Scientist: A tyrosine stands out on a helix of our target, an SRPBCC domain-containing protein from Sphingobacteriaceae. How does this 64-residue minibinder meet it?

Target: MNRKKENFKTTLTLQAEEKKVYDGLTKSISEWWSEMFEGTAEQPGQTFTIRFGSQVFKTMLVEELLSGKKVVWRVIDALIDLPDLANKTEWINTHMIWDISGTANSTVLQLTHVGLNLDMECYHVCVAGWQSFLYSFEKFVTTGLGTPFRLSDTS

Starting binder: NKIEELKKKIKEKMKSGSLKDAKEVAELFIELVEELKKNGLEEELEEEFSIFKRYMHKFIFGDK

A model of the two together, with the target as the first chain:
Amino acid sequence: MNRKKENFKTTLTLQAEEKKVYDGLTKSISEWWSEMFEGTAEQPGQTFTIRFGSQVFKTMLVEELLSGKKVVWRVIDALIDLPDLANKTEWINTHMIWDISGTANSTVLQLTHVGLNLDMECYHVCVAGWQSFLYSFEKFVTTGLGTPFRLSDTS
Amino acid sequence: NKIEELKKKIKEKMKSGSLKDAKEVAELFIELVEELKKNGLEEELEEEFSIFKRYMHKFIFGDK
């Protein structure tokens, strides 16, 4: 098995309705990922940016939406300005495929981050980030309260 | 045990204060998350994610 070329992929089983999960990826991104959110993500062709302070941002183009079933984002601009990363823009031209399926009270959400693989310098930092914010996503859709990045660290 | 060893290694790397260690901290953290899930200790995940987010917060807001 050659893991160096496999895209990051993860699956969540969520005790939430498909609509709540879909809305989390279109209407409520700031509730689980980052409060530094600008733009819109509710229609194909829209763009949104999330920021983590002044040194990290990601701008996504919404490429595809199938209501309740699929969301596709392409990263059109990005900066991950950490001192141990020589390449700070590796997310540009990668894309995220979110697949939603399941039953009324149990939704399976799969994320495939195409282009995020072991050849990327940022791989471990970005995967740890995904784990952290997908936990936030799960809490948001199941309890109503996520743990997005906040400028004022009140937690 | 392995979970406690991972927690100690992570804490040591975080304490060195080295911004150059973020990749290594992240790699160890990924392993810790997997071990916690494998051992049925999902209730610890919230605290561990909070710790990692605070660590990364220092680098994201860094003064250069």
């Amino acid at each position: 098995m050659n893991r160096k070329k496999e895209n990051f992929k993860t699956t969540l089983t969520l005790q939430a309705e498909e609509k709540k999960v879909y809305d989390g990826l279109t209407k409520s991104i700031s509730e689980w990922w980052s409060e530094m959110f600008e733009g819109t993500a509710e229609q194909p062709g829209q763009t949104f940016t999330i920021r983590f302070g002044s040194q990290v941002f990601k701008t996504m183009l919404v490429e595809e939406l199938l209501s309740g079933k699929k969301v596709v984002w392409r990263v059109i601009d990005a900066l991950i300005d950490l001192p141990d990363l020589a390449n700070k823009t590796e997310w540009i031209n990668t894309h995220m495929i979110w697949d939603i399926s399941g039953t009324a009270n149990s939704t399976v959400l799969q994320l495939t981050h195409v282009g995020l693989n072991l050849d990327m310098e940022c791989y471990h930092v970005c995967v740890a980030g995904w784990q952290s914010f997908l936990y936030s996503f799960e809490k948001f859709v199941t309890t109503g309260l996520g743990t997005p990045f906040r400028l004022s660290d009140t937690s | 045990n392995k979970i406690e060893e991972l927690k100690k290694k992570i804490k040591e790397k975080m304490k060195s204060g080295s911004l150059k260690d973020a990749k290594e901290v992240a790699e160890l953290f990924i392993e810790l998350v997997e071990e916690l899930k494998k051992n049925g200790l999902e209730e610890e995940l919230e605290e561990e994610f909070s710790i990692f987010k605070r660590y990364m917060h220092k680098f994201i807001f860094g003064d250069k």

Colleague: The binder's second and third helices lie against the target helix running from His124 through that tyrosine, Tyr135, and reach the neighbouring loops. All structures and binding outcomes here are computed, with no experimental measurement behind them.

Scientist: Is the first trial's edit, F52T, expected to enhance or reduce affinity?

Colleague: It is expected to reduce it greatly. Binder Phe52, on the third helix, rests against target Ala128, while threonine makes no lasting contact. Such a small target residue probably needs a bulky partner to fill the space above it. The starting design remains the running best.

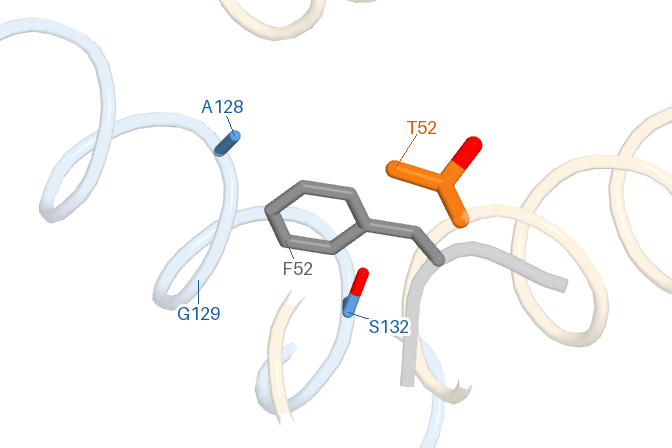
F52T near target Ala128, Gly129 and Ser132, with the old side chain gray, the new one orange and target residues blue. Each close-up shows one of several predicted models, with close polar atoms joined by dashes; the text goes by what most predictions agree on, which may be fewer bonds.

Scientist: What happens to binding when the second helix carries A22V and F29L?

Colleague: It is predicted to improve, so both edits enter the running best. Val22 keeps alanine's backbone hydrogen bond to target Asp84, and Leu29, like the phenylalanine, only grazes the target helix. Elsewhere, binder Leu45 gains contact with target Tyr135, and binder Phe59 with target Pro83. The helices may settle better, but neither edit can be credited alone.

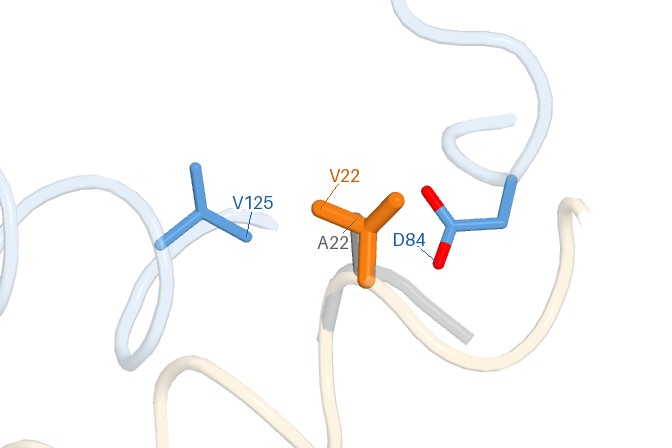
A22V with target Asp84 and Val125.

Scientist: With D63E, would the complex be more or less stable?

Colleague: About equally stable, by prediction. Neither acid makes steady target contact from the binder's tail, and the running best stands.

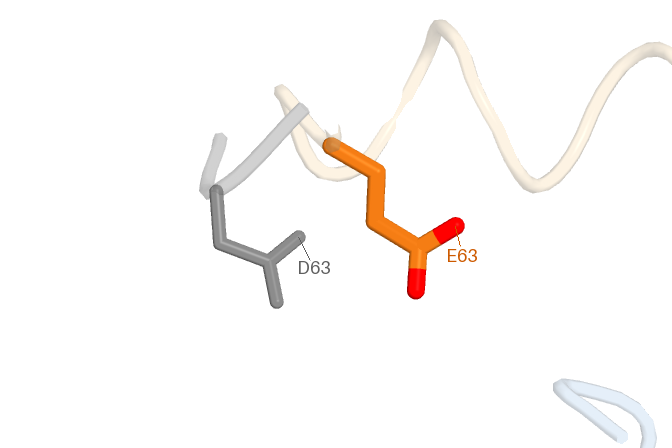
D63E, with no target residue close enough to draw.

Scientist: Is F49A worth making?

Colleague: Probably not; binding is predicted to fall sharply. Binder Phe49, on the third helix, spreads across target Gln131, Ser132 and Tyr135. Alanine still touches Tyr135 and makes a backbone hydrogen bond to Ser132, but that apparently cannot replace the ring's broad surface. Phe49 stays.

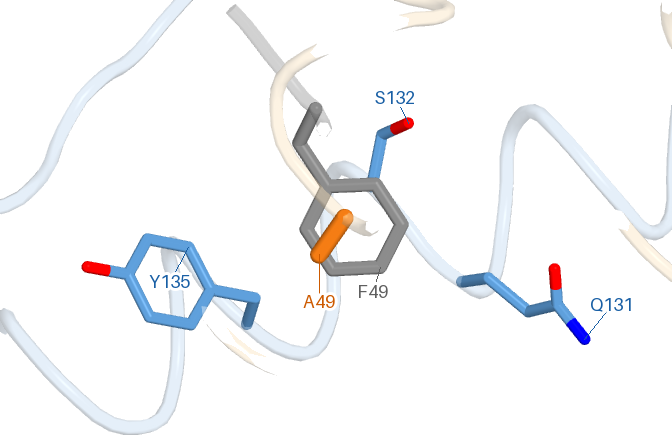
F49A with target Gln131, Ser132 and Tyr135.

Scientist: Should D21L with F61Y raise or lower affinity?

Colleague: Neither is expected, so the pair is dropped. Binder position 21 only brushes target Asp84 either way. Near the end of the third helix, Tyr61 keeps phenylalanine's contacts with target Gly53 and Phe149, though it loses Leu151.

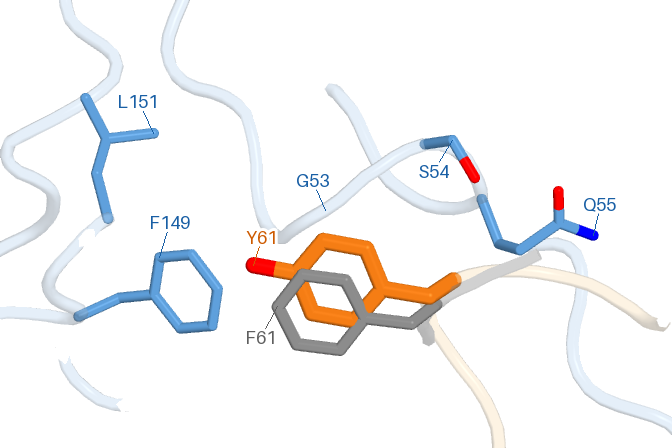
F61Y with target Gly53, Ser54, Gln55, Phe149 and Leu151.

Scientist: How does binding respond to K53M?

Colleague: It probably stays level. Binder Lys53 lies against target Phe133 and hydrogen bonds to Thr147, including its backbone. Methionine keeps only the Phe133 contact. Polar groups give up water to form such bonds, which may explain why losing them costs little. The running best keeps lysine.

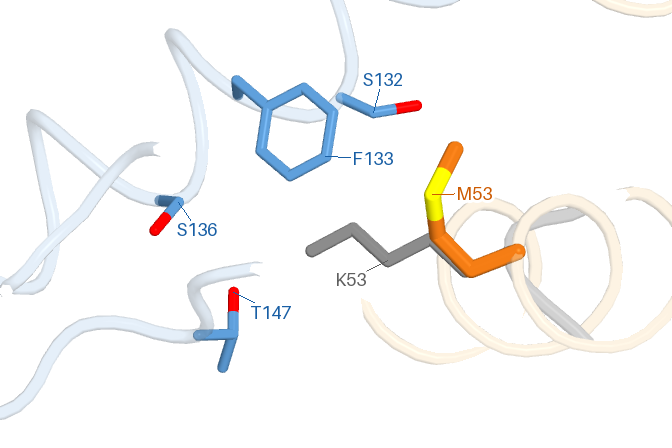
K53M with target Ser132, Phe133, Ser136 and Thr147.

Scientist: Would D21R together with F49G make the complex more or less stable?

Colleague: Far less stable, the prediction says, and neither is kept. Binder Arg21 hardly reaches target Asp84, despite the opposite charge. Gly49 makes a backbone hydrogen bond to target Ser132 but gives up all the ring's packing, and glycine also tends to weaken helices. Given the alanine result, position 49 is the likelier cause.

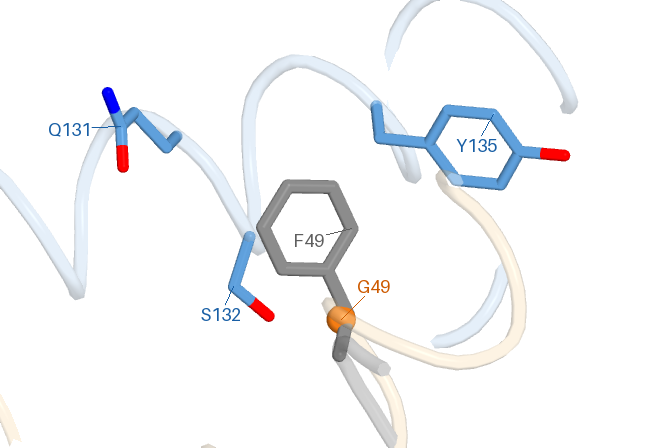
F49G with target Gln131, Ser132 and Tyr135.

Scientist: Is F61Y worthwhile on its own?

Colleague: Not for binding; no change is expected. This time the tyrosine touches target Gly53, Phe149 and Leu151, just as phenylalanine does. Its hydroxyl adds no hydrogen bond to the target, and Phe61 stays.

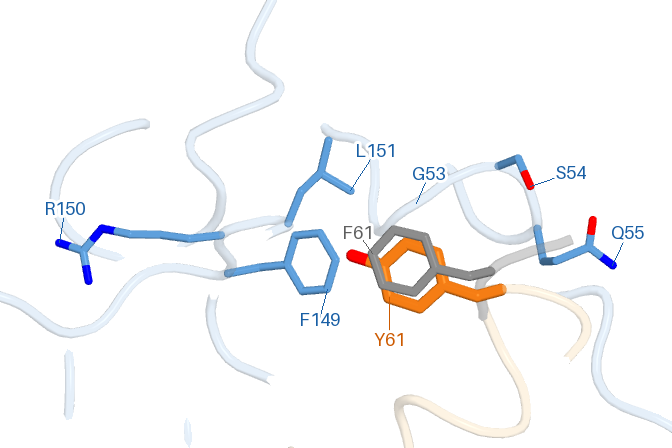
F61Y with target Gly53, Ser54, Gln55, Phe149, Arg150 and Leu151.

Scientist: Would you expect K20R to strengthen or weaken affinity?

Colleague: Neither is predicted. Early in the binder's second helix, both positive side chains merely skim target Asp84, without forming a salt bridge. The running best is unchanged.

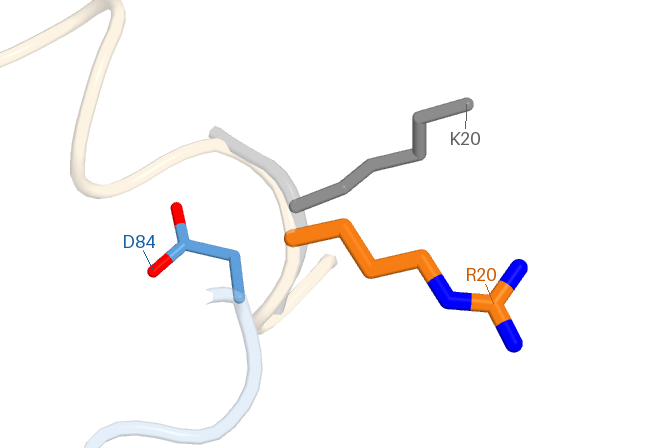
K20R with target Asp84.

Scientist: What becomes of binding with I30N and V33Q?

Colleague: It probably deteriorates badly, and both are discarded. On the second helix, binder Ile30 nestles against target His124, Val127 and Ala128, and binder Val33 against Gln131. Asn30 still touches Val127 and Ala128 and hydrogen bonds to the target backbone, while Gln33 makes only glancing contact. This patch seems to prefer nonpolar side chains, though the two effects cannot be separated.

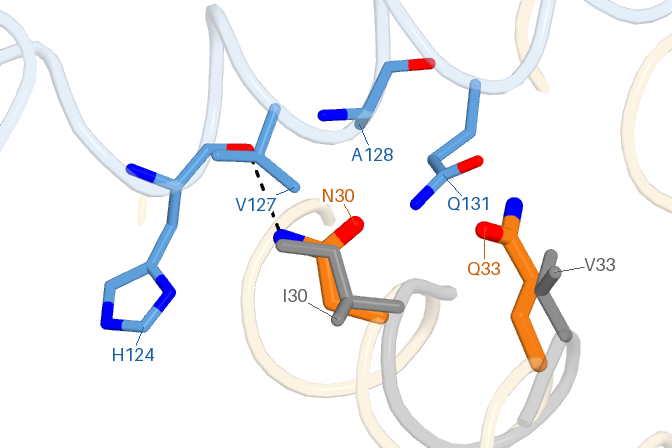
I30N and V33Q with target His124, Val127, Ala128 and Gln131.

Scientist: If H57R went in, would the complex gain or lose stability?

Colleague: It is predicted to gain, and the edit joins the running best. Binder His57, on the third helix, touches only target Phe149. Arginine keeps that contact, reaches Asp153, and hydrogen bonds to the backbone of Arg150, Leu151 and Asp153. Its length and hydrogen bond donors seem well suited to this loop's carbonyls. Binder Arg54 also picks up target Ser155.

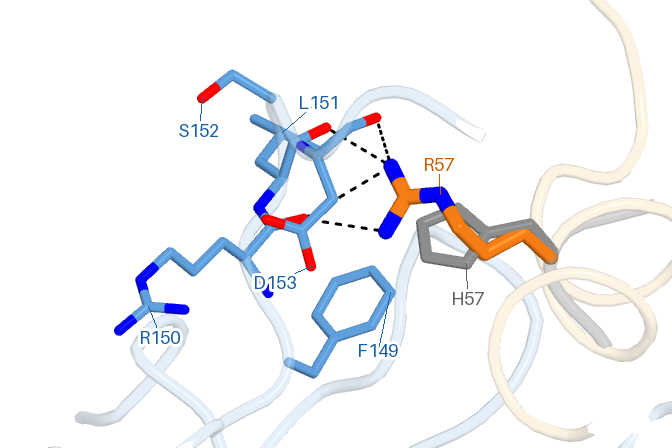
H57R with target Phe149, Arg150, Leu151, Ser152 and Asp153.

Scientist: What about S18N, is that worth it?

Colleague: Not for binding, which is expected to hold steady. Serine in this binder loop has no stable target contact, and asparagine only just reaches target Asp84. It is not carried forward.

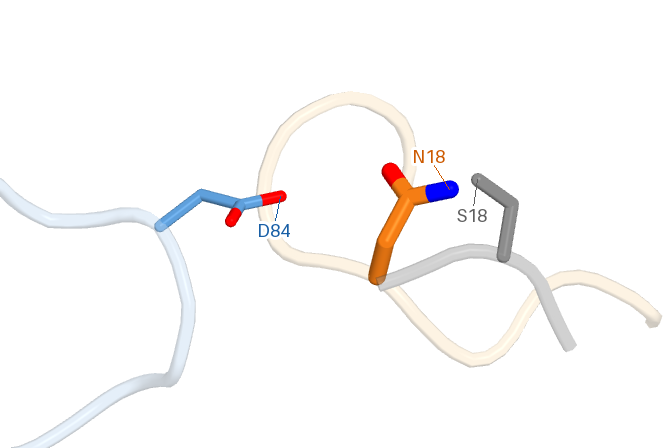
S18N with target Asp84.

Scientist: Is F61L likely to enhance or reduce affinity?

Colleague: It is expected to do neither. Leucine keeps target Phe149 but loses Gly53 and Leu151. Together with the tyrosine result, that suggests this binder position accepts various sizeable, largely nonpolar side chains. The running best retains Phe61.

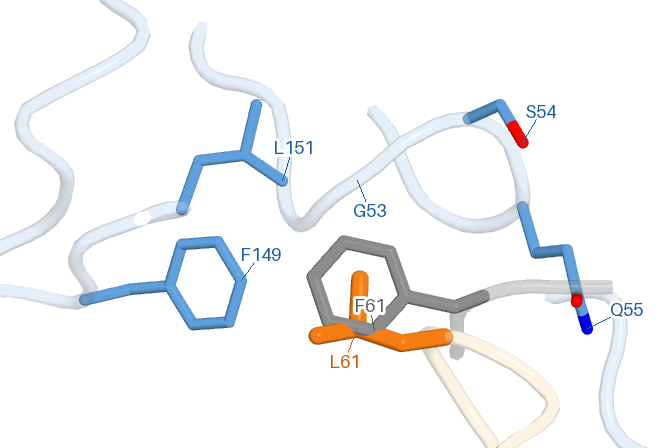
F61L with target Gly53, Ser54, Gln55, Phe149 and Leu151.

Scientist: What happens to binding with E27K on the second helix?

Colleague: It probably improves, and Lys27 goes into the running best. Both side chains lie against target His124, so direct contacts don't explain the gain. A positive charge may suit the nearby target Glu121. The fit also shifts: binder Leu19 moves from target Pro83 to Asp84 and Leu85, while binder Val22 and Lys23 lose their backbone hydrogen bonds to Asp84.

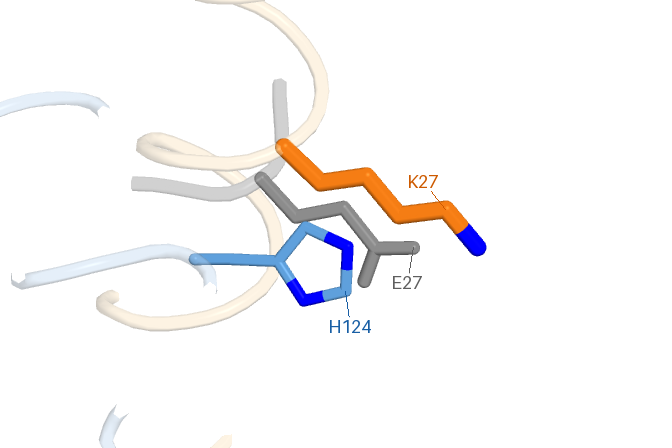
E27K with target His124.

Scientist: Would E46D plus R57E leave the complex more or less stable?

Colleague: Less stable, according to the prediction, so neither is adopted. Binder Asp46 touches target Tyr135 as glutamate does. Binder Glu57 scarcely reaches target Phe149 and loses arginine's hydrogen bonds to the loop. A carboxylate cannot donate to backbone carbonyls and may be repelled by target Asp153, making R57E the likelier cause.

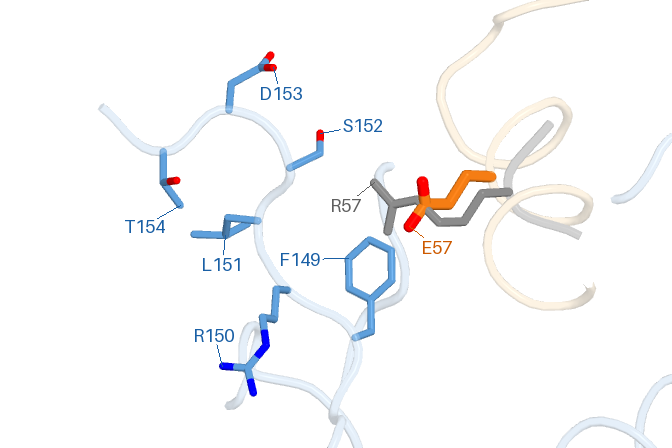
R57E with target Phe149, Arg150, Leu151, Ser152, Asp153 and Thr154.

Scientist: Are R54K and M56F, both on the third helix, worth making together?

Colleague: Probably not; binding is predicted to fall, and the running best stands. Lys54 keeps arginine's contact with target Ser155. Met56 only grazes target Val125, whereas Phe56 presses against target Leu82, which binder Phe59 then stops touching. The new ring may crowd its neighbour, but the edits are not separated here.

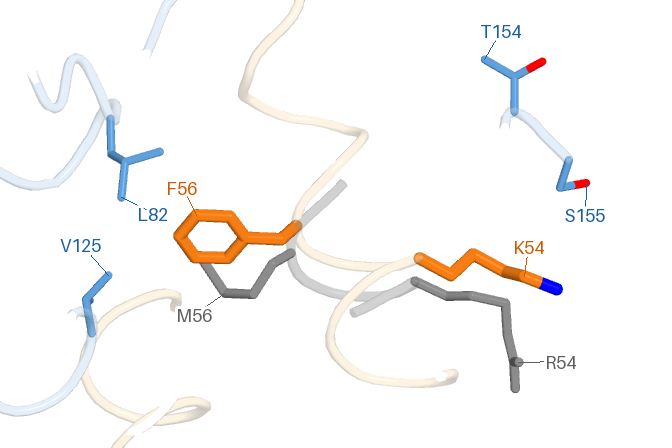
M56F and R54K with target Leu82, Val125, Thr154 and Ser155.

Scientist: Does E46D alone raise or lower expected affinity?

Colleague: Neither is expected. Both acids rest against target Tyr135, and the running best keeps Glu46. This strengthens the case that R57E causes the earlier pair's predicted loss.

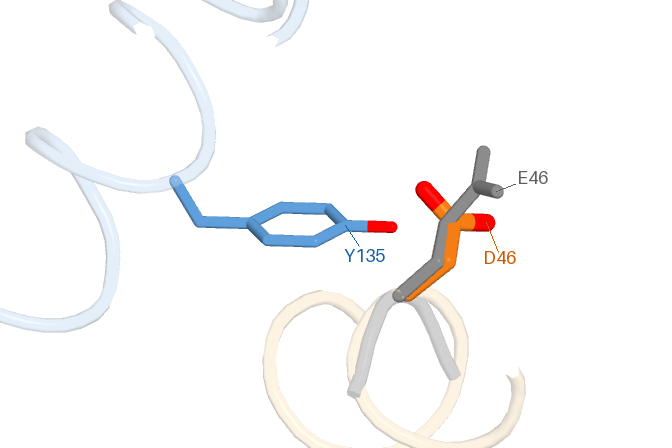
E46D with target Tyr135.

Scientist: How does binding fare with R54E?

Colleague: It probably stays level, so Arg54 remains. Glutamate loses the contact with target Ser155, which appears dispensable. Tolerance of a charge reversal here also points toward M56F as the trouble in the earlier pair, without proving it.

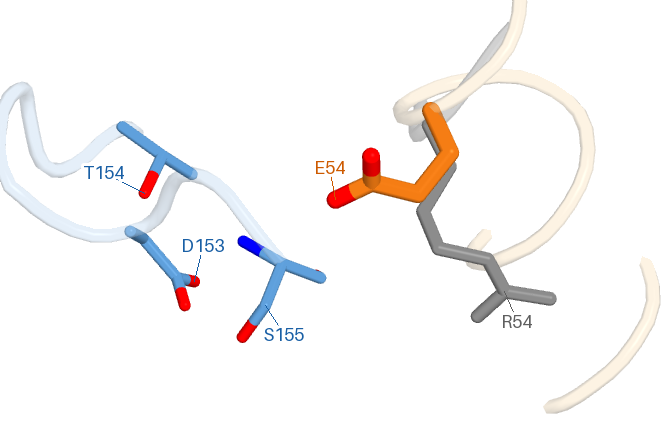
R54E with target Asp153, Thr154 and Ser155.

Scientist: Which design comes out best overall?

Colleague: The one carrying A22V, F29L, E27K and H57R. It is predicted to bind far better than the start, with a confidently modelled interface.

Final binder: NKIEELKKKIKEKMKSGSLKDVKEVAKLLIELVEELKKNGLEEELEEEFSIFKRYMRKFIFGDK

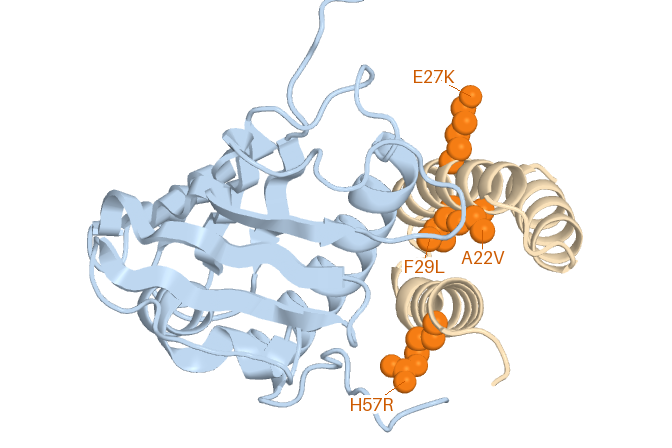
The whole final complex, with the target pale blue, the binder pale orange and side chains that differ from the start as orange spheres.

Scientist: So what does this target want from a binder?

Colleague: The predictions favor broad nonpolar coverage of its helix: binder Phe49 across target Gln131, Ser132 and Tyr135, binder Phe52 over target Ala128, and binder Ile30 and Val33 alongside. They also favor binder Arg57, a long hydrogen bond donor, against the target loop from Phe149 to Asp153, and lysine over glutamate at binder position 27. Val22 and Leu29 are supported only as a pair.

Binder positions 18, 20, 46, 53, 54, 61 and 63 tolerate the substitutions tried. The predictions argue against shrinking the rings at 49 or 52, making 30 and 33 polar together, placing an acid at 57 and, less certainly, adding a ring at 56.